The target is a YbaK/prolyl-tRNA synthetase domain protein from Bacillota.

Target sequence: MSVESVREVFKKDGLEDLVLHSDVISDTVENAASLLGCEPKQIAKTMSFVIGDETVLIVTSGDAKIDNPKYKAKFNSKAKMASFEEVERLTGHLPGGICPFGLKDNVKVYLDESLKRFDIVYTGGGDAHNTVKVNIDQLEKYSNYVKWVDVCKNWKE

Starting minibinder sequence: QRIRPFRYGNVLVVDIEEEVLPDGRRRYRFIAIVRRPDGRITRQRVTATYDPDDDDFYDLDFENFDAYAYYLVGSFRRPFFAFLRQ

The predicted pose of the binder on its target:
């Protein structure tokens, strides 16, 4: 179901081929990059947070890390992570495949500026066997994102 | 000093280091050893800050982002805090 919701996002524009399948699990930034033959920084990891009753996803490059002061300044909240039991319920995706596509209605997506360094990034695709290859324009179009944010460290340069 | 290993389901937490911060928060560094659904056993160094006012972790940081382990740490934080108080 989770992978199907991701595929449906791309299906109406004939872009299902952007969803890449592997028999090999890609569950870390480094394993995903090795499998895909790209740099770890091109892996667009999706981190899930809970703010009040809202689910917030922040998509960042693989080498970026949340900077808590920037996060708190932007969201006026500490970075409270979603738990393992919550994340599938809140997002519709499994750990290892959480991504900004095919999400449940009450999920807010933010894109981190760290991603703008690249023409192509690779996101999760709903489970640990699937990834999505997108350029930045496709990421913006298909993620239904709220806005770009600058809430990470460790990526400048 | 030496904190004994913590086990929660498919996770074993070892090499637990604790630093009490001036403001009463606590910094933890540990290795999470995770048996994954496909049978692999992986290890990941984790740093997290415990805030007693919220009874919760913040500043959760992984050396190599691992979505499976990241959310598992989120799940065991309450049992982990109970374990530390014993």
């Amino acid at each position: 179901m989770s992978v199907e919701s991701v595929r449906e996002v791309f299906k109406k524009d004939g872009l299902e081929d952007l969803v890449l399948h592997s028999d090999v699990i890609s569950d870390t930034v480094e394993n995903a990059a090795s499998l895909l033959g790209c740099e770890p920084k091109q892996i667009a990891k999706t981190m899930s947070f809970v703010i009040g009753d809202e689910t917030v996803l922040i998509v960042t490059s693989g080498d970026a890390k949340i900077d808590n002061p920037k996060y708190k300044a932007k969201f006026n909240s500490k970075a409270k992570m979603a738990s393992f039991e919550e994340v599938e319920r809140l997002t519709g995706h499994l750990p290892g495949g959480i991504c900004p596509f095919g999400l449940k209605d009450n999920v807010k997506v933010y894109l981190d500026e760290s991603l703008k360094r690249f023409d192509i990034v690779y996101t999760g695709g709903g489970d640990a066997h699937n990834t999505v290859k997108v350029n930045i324009d496709q990421l913006e179009k298909y993620s239904n994102y709220v806005k770009w944010v600058d809430v990470c460290k460790n990526w400048k340069e | 000093q030496r904190i004994r290993p913590f086990r929660y389901g498919n996770v074993l937490v070892v090499d637990i280091e604790e630093e009490v911060l001036p403001d009463g928060r606590r910094r933890y560094r540990f290795i999470a050893i995770v048996r994954r659904p496909d049978g692999r056993i992986t290890r990941q160094r984790v740093t997290a800050t415990y805030d007693p006012d919220d009874d919760d972790f913040y500043d959760l940081d992984f050396e190599n982002f691992d979505a499976y382990a990241y959310y598992l740490v989120g799940s065991f934080r309450r049992p982990f805090f109970a374990f530390l108080r014993q």

All structures and binding effects described here are computational predictions, not laboratory measurements.

## Arg36Phe + Asp66Glu

Would you keep the binder's Arg36Phe + Asp66Glu variant or drop it?

Prediction: Drop it; binding suffers. Uncharged Phe36 gives up the salt bridge to target Asp27. Glu66 leaves target Thr28 and only grazes other residues. The binder shifts, and its Phe65 loses a backbone hydrogen bond to target Val29. Either mutation could be responsible.

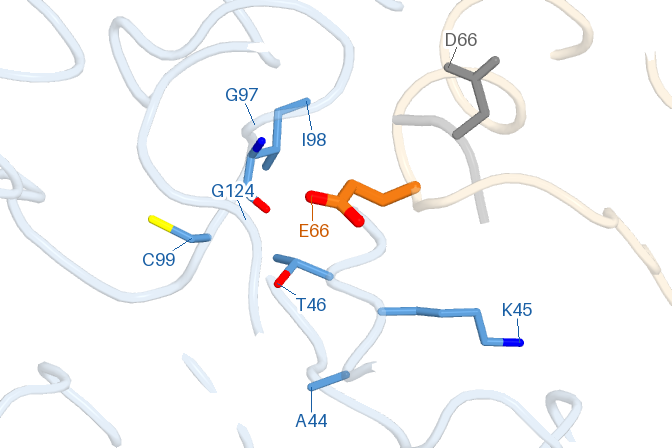
Asp66Glu near target Lys45, Thr46 and Ile98, with the old binder laid onto the new pose, the old side chain gray, the new one orange and target residues blue. These views use one predicted model apiece and draw its polar contacts as dashes; the text counts only contacts that most of the models share.

## Asp59Lys + Leu60Phe + Phe65Ile + Leu72Ile

Asp59Lys + Leu60Phe + Phe65Ile + Leu72Ile: keep or toss, binding-wise?

Prediction: Toss; binding worsens. Phe65 rests against target Val29, Lys45 and Met47, whereas Ile65 makes only glancing contact and loses the backbone bond. Lys59 drops a hydrogen bond to target Asn68, Ile72 leaves target Phe84, and Phe60 stays on target Met81. Lost packing plausibly contributes.

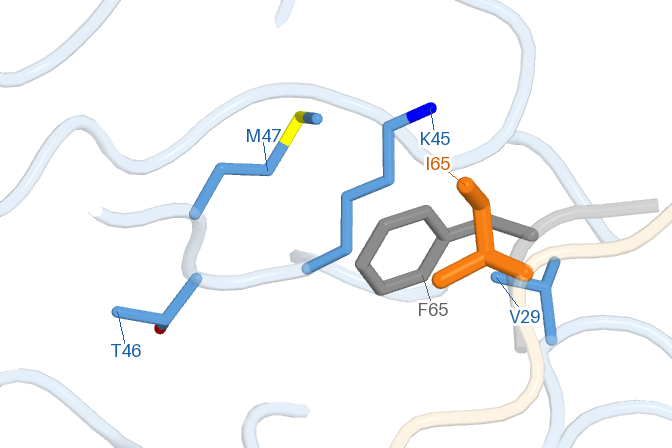
Phe65Ile beside target Val29, Lys45 and Met47.

## Gln44His + Asn64Asp

Is Gln44His + Asn64Asp a better binder, a worse binder, or equivalent?

Prediction: Worse binder. Binder position 44 has no lasting target contact either way. Asp64 gains a hydrogen bond to target Thr28 but brings negative charge beside target Glu30, and that repulsion may outweigh the gain.

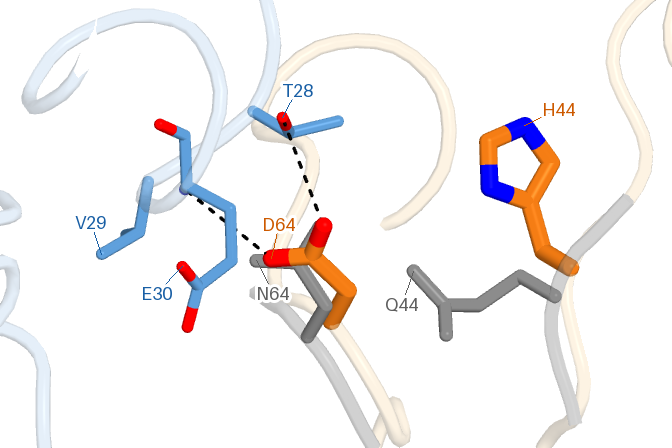
Asn64Asp and Gln44His, shown with target Thr28, Val29 and Glu30.

## Arg26Ile + Leu60Phe

How should Arg26Ile + Leu60Phe rank against the working design, still the starting sequence?

Prediction: Above it, so both mutations carry forward. Binder position 26 stays off the interface. Phe60 covers target Met81 as leucine did, and aromatic rings generally suit methionine. Binder Asp59 trades its hydrogen bond to target Asn68 for bonds to target Ala79, and binder Phe62 gains one to target Lys65, though contact with target Glu30 is lost. Phe60 may reseat the loop, but its effect is not isolated.

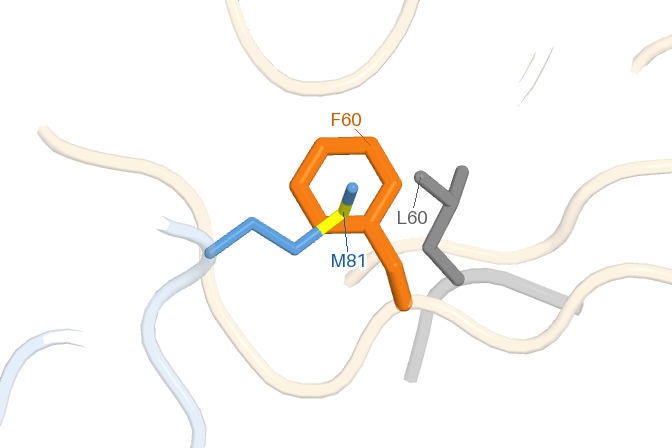
Leu60Phe beside target Met81.

## Asp66Tyr

Would you keep the Asp66Tyr variant or drop it?

Prediction: Drop it; binding suffers badly. Tyrosine still touches target Thr28 and removes a negative charge near target Asp27. Yet the binder shifts, pulling its Phe60 off target Met81 and breaking the backbone bond to target Val29. Aspartate may help hold this loop in shape.

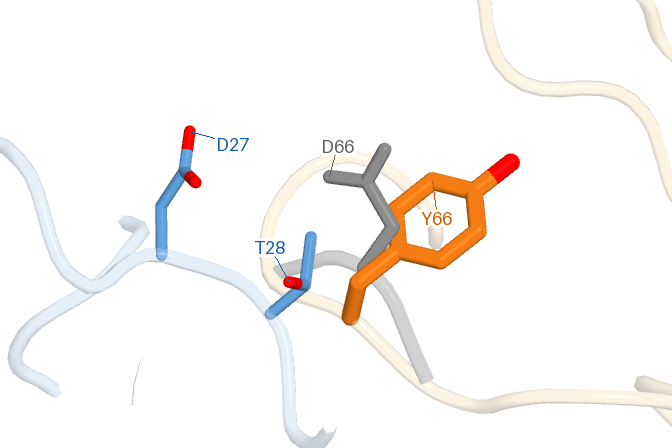
Asp66Tyr beside target Asp27 and Thr28.

## Asp59Asn

Asp59Asn: keep or toss?

Prediction: Either; binding is essentially unaffected, and the working design retains Asp59. Both residues lean on target Asn68 and hydrogen-bond to the backbone of target Ala79, so the charge seems dispensable.

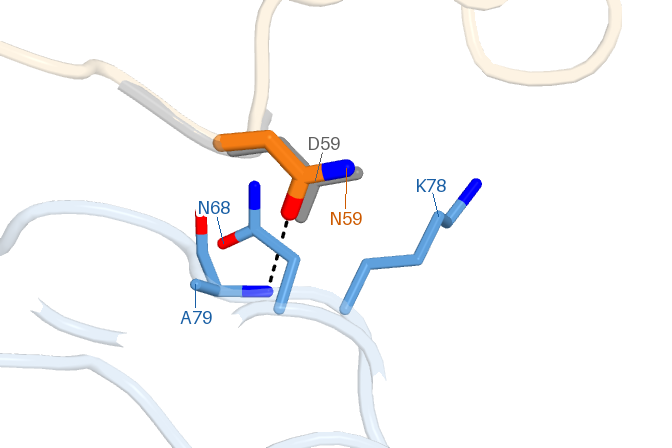
Asp59Asn with target Asn68, Lys78 and Ala79.

## Arg36Lys

Evaluate Arg36Lys: better binder, worse binder, or equivalent?

Prediction: Better binder, and Lys36 joins the working design. Lysine preserves the salt bridge to target Asp27, while binder Asp38 loses touch with target Ile25. These contacts do not explain the gain.

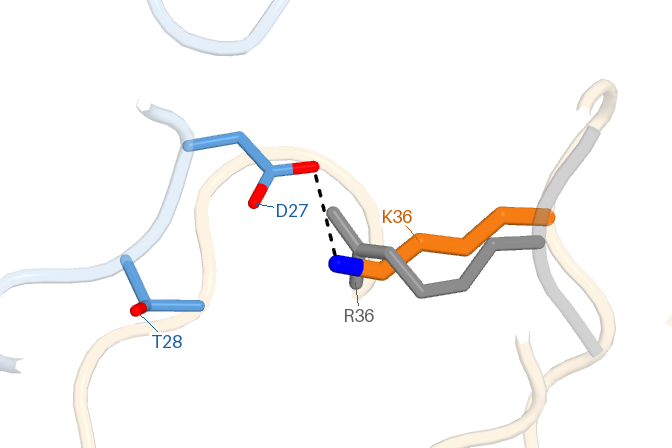
Arg36Lys near target Asp27 and Thr28.

## Ala67Val

Where does Ala67Val rank against the working design in binding?

Prediction: Below it. Valine keeps the backbone hydrogen bond to target Asp27 and contact with target Pro95, and adds packing against target Asp27 and Gly96. However, binder Tyr71 loses its hydrogen bond to target Thr46. A branched side chain may crowd this spot and nudge the binder's helix.

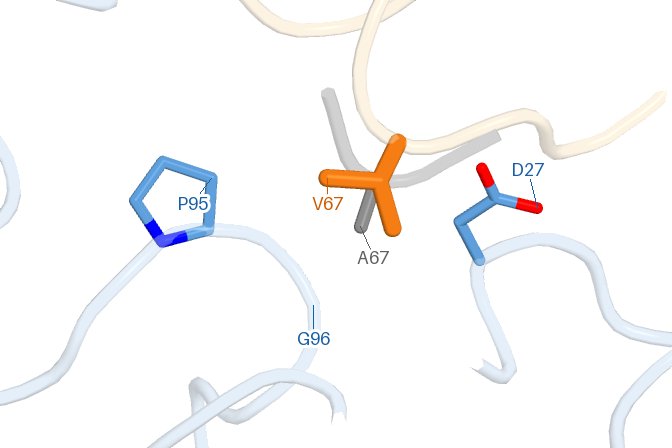
Ala67Val among target Asp27, Pro95 and Gly96.

## Asp59Asn + Ala67Ser

Would you keep Asp59Asn + Ala67Ser or drop it?

Prediction: Either way; binding hardly shifts, and the working design stands. Ser67 adds a hydrogen bond to the backbone of target Gly96, and Asn59 adds one to target Ala79. Such bonds may only repay the cost of taking polar groups out of water.

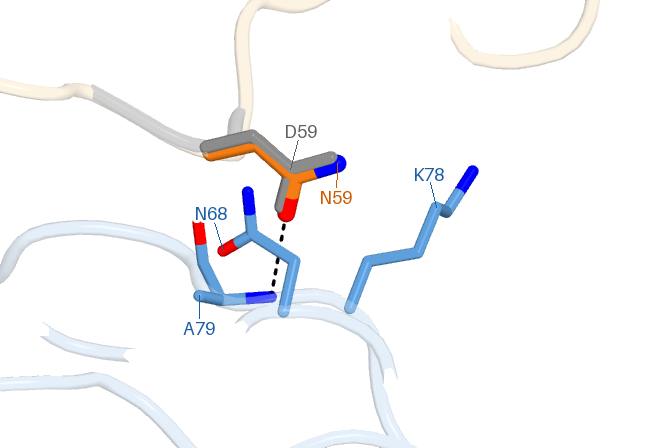
Asp59Asn beside target Asn68, Lys78 and Ala79.

## Asp51Trp + Asp66Ala + Tyr71Glu + Arg77Glu

Asp51Trp + Asp66Ala + Tyr71Glu + Arg77Glu: keep or toss?

Prediction: Toss; binding worsens sharply. Tyr71 covers the target's hydrophobic Phe84, Val87 and Ile98, a patch that charged Glu71 all but abandons. Trp51 replaces a salt bridge to target Lys78 with packing, Ala66 only brushes target Thr28, and Glu77 loses a hydrogen bond to target Met81. Tyr71Glu is a likely culprit, but all four could contribute.

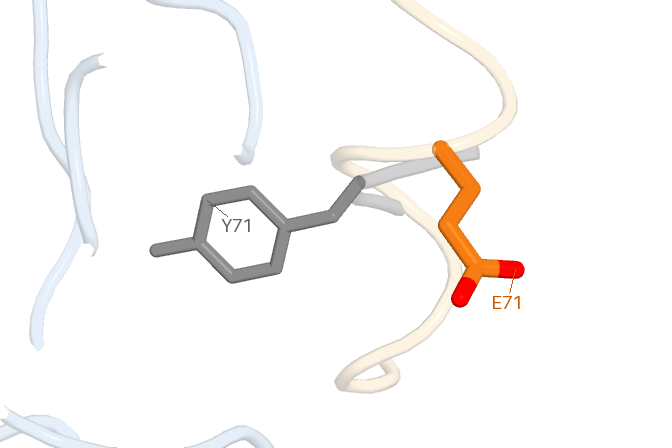
Tyr71Glu, with the old binder laid onto the new pose and no target residue near enough to draw.

## Asp56Pro + Glu63Ala + Phe65Leu + Asp66Arg

Is Asp56Pro + Glu63Ala + Phe65Leu + Asp66Arg better, worse, or equivalent?

Prediction: A far worse binder. The variant cannot be placed reliably on the target, so its contacts are unknown. The mutations put at risk a salt bridge to target Lys80 and the loop's grip on target Thr28, Val29 and Lys45.

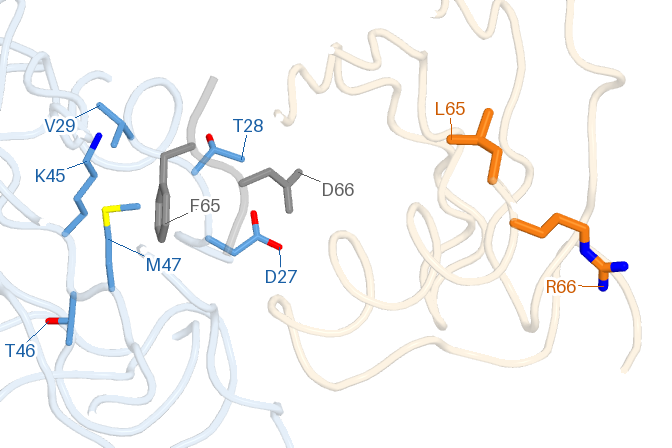
Phe65Leu and Asp66Arg laid onto the earlier design's pose, near target Asp27, Thr28, Val29 and Lys45.

## Asp56Ser + Phe57Leu + Phe65Met + Ala67Met

How does Asp56Ser + Phe57Leu + Phe65Met + Ala67Met rank against the working design?

Prediction: Below it. Met65 preserves phenylalanine's contacts, and Leu57 remains peripheral. Ser56 exchanges the salt bridge to target Lys80 for a hydrogen bond to target Lys78, while Met67 touches target Lys45 instead of Pro95. Those last two changes look the likelier causes.

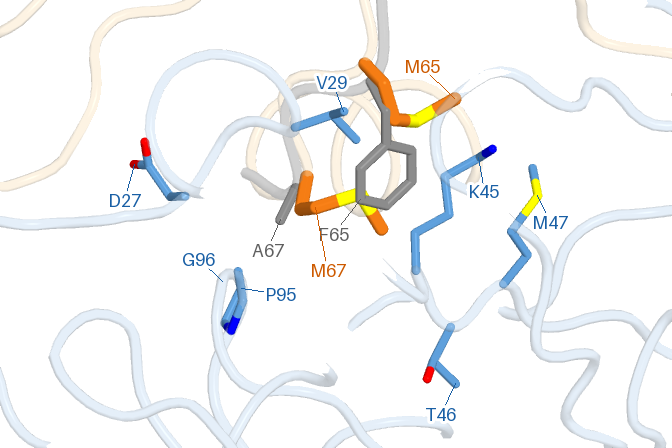
Phe65Met and Ala67Met with target Asp27, Val29, Lys45 and Pro95.

## Val11Asp + Asp59Asn + Asp61Glu + Ala67Ser

Would you keep Val11Asp + Asp59Asn + Asp61Glu + Ala67Ser or drop it?

Prediction: Keep it; binding improves, and all four enter the working design. Where Asp61 forms a salt bridge with target Lys65, the longer Glu61 lies along that lysine and pairs with target Lys153. Asn59 and Ser67 again bond to target Ala79 and Gly96. That pair was neutral earlier, which points toward Glu61, although Asp11, with no lasting target contact, could help indirectly.

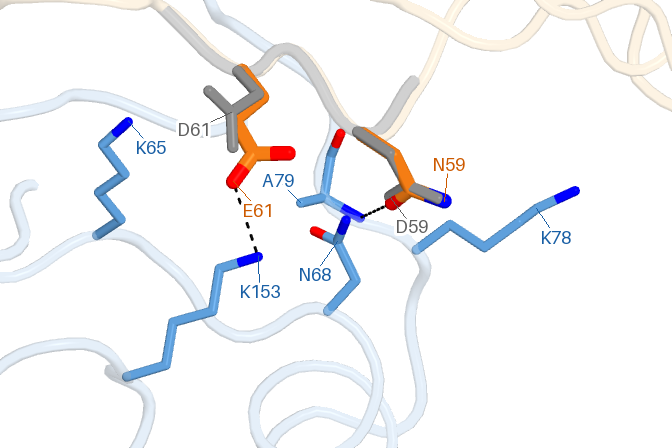
Asp59Asn and Asp61Glu with target Lys65, Asn68, Ala79 and Lys153.

## Phe62Met

Phe62Met: keep or toss, binding-wise?

Prediction: Toss; binding worsens greatly. The binder's backbone still hydrogen-bonds to target Lys65, but Met62 loses the ring's contact with target Met81. A flexible hydrophobic chain apparently cannot replace the flat aromatic face.

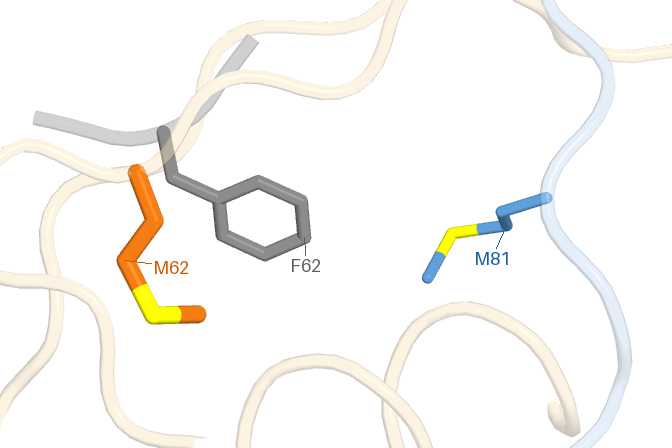
Phe62Met beside target Met81.

## Ala82Asp

Evaluate Ala82Asp: better binder, worse binder, or equivalent?

Prediction: Equivalent, so the working design keeps Ala82. Neither residue at this position on the binder's helix makes lasting contact with the target, which probably explains the indifference.

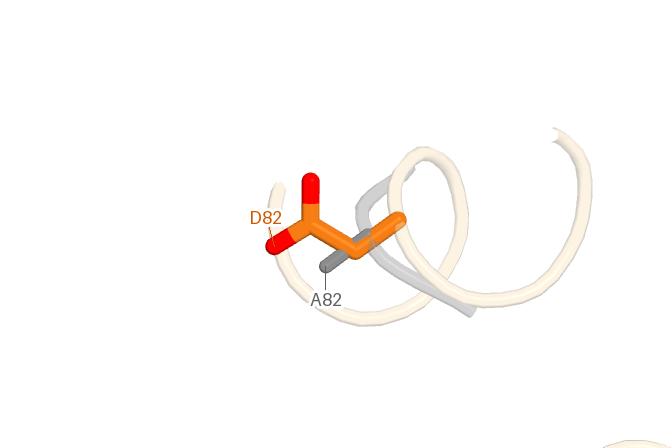
Ala82Asp, with no target residue near enough to draw.

## Glu61Asp + Ser67Glu

How should Glu61Asp + Ser67Glu rank against the working design?

Prediction: Far below it. Asp61 returns to a salt bridge with target Lys65, giving up target Lys153. Glu67 gains contacts along target Pro95 to Ile98, including hydrogen bonds to the backbone. Burying a large, charged side chain may cost more than these return, though the reversion could also matter.

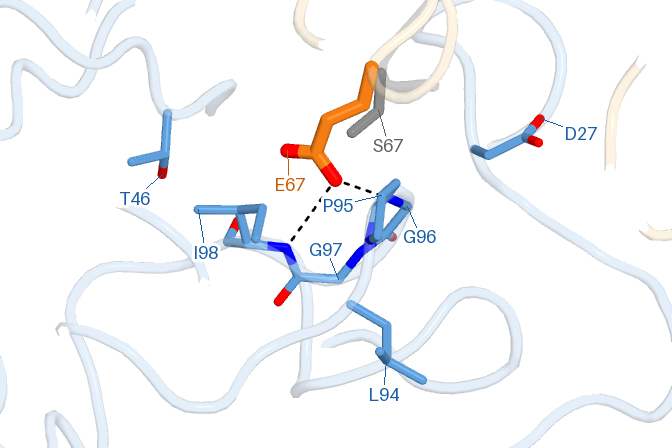
Ser67Glu with target Asp27, Pro95, Gly96, Gly97 and Ile98.

## What this target wants

The best design carries Val11Asp + Arg26Ile + Arg36Lys + Asp59Asn + Leu60Phe + Asp61Glu + Ala67Ser. It is predicted to bind far better than the start, with a confidently modelled interface.

Final sequence: QRIRPFRYGNDLVVDIEEEVLPDGRIRYRFIAIVRKPDGRITRQRVTATYDPDDDDFYNFEFENFDSYAYYLVGSFRRPFFAFLRQ

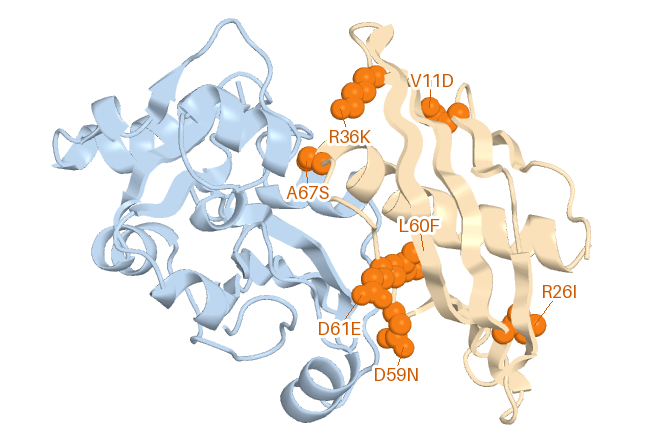
The final complex, with the target pale blue, the binder pale orange and side chains that differ from the start as orange spheres.

The predictions favor aromatic binder residues at the center: Phe60 and Phe62 on target Met81, Phe65 on target Val29 and Lys45, Tyr70 on target Met47 and Met81, and Tyr71 on target Phe84, Val87 and Ile98. The evidence is cleanest for Phe62, the only one mutated alone.

Around them, the predictions favor complementary charges. Binder Lys36 and Arg40 meet target Asp27, binder Asp51, Asp54 and Asp56 meet target Lys78 and Lys80, and binder Glu61 reaches target Lys153. Binder position 59 accepts aspartate or asparagine.

They also favor a small residue, alanine or serine, at binder position 67, and keeping binder Asp66 despite the like charge nearby. They disfavor losing the central rings and, more tentatively, placing an acid beside target Glu30 or on the target's hydrophobic patch. Bulk at binder position 67 looks best avoided, even when it adds contacts.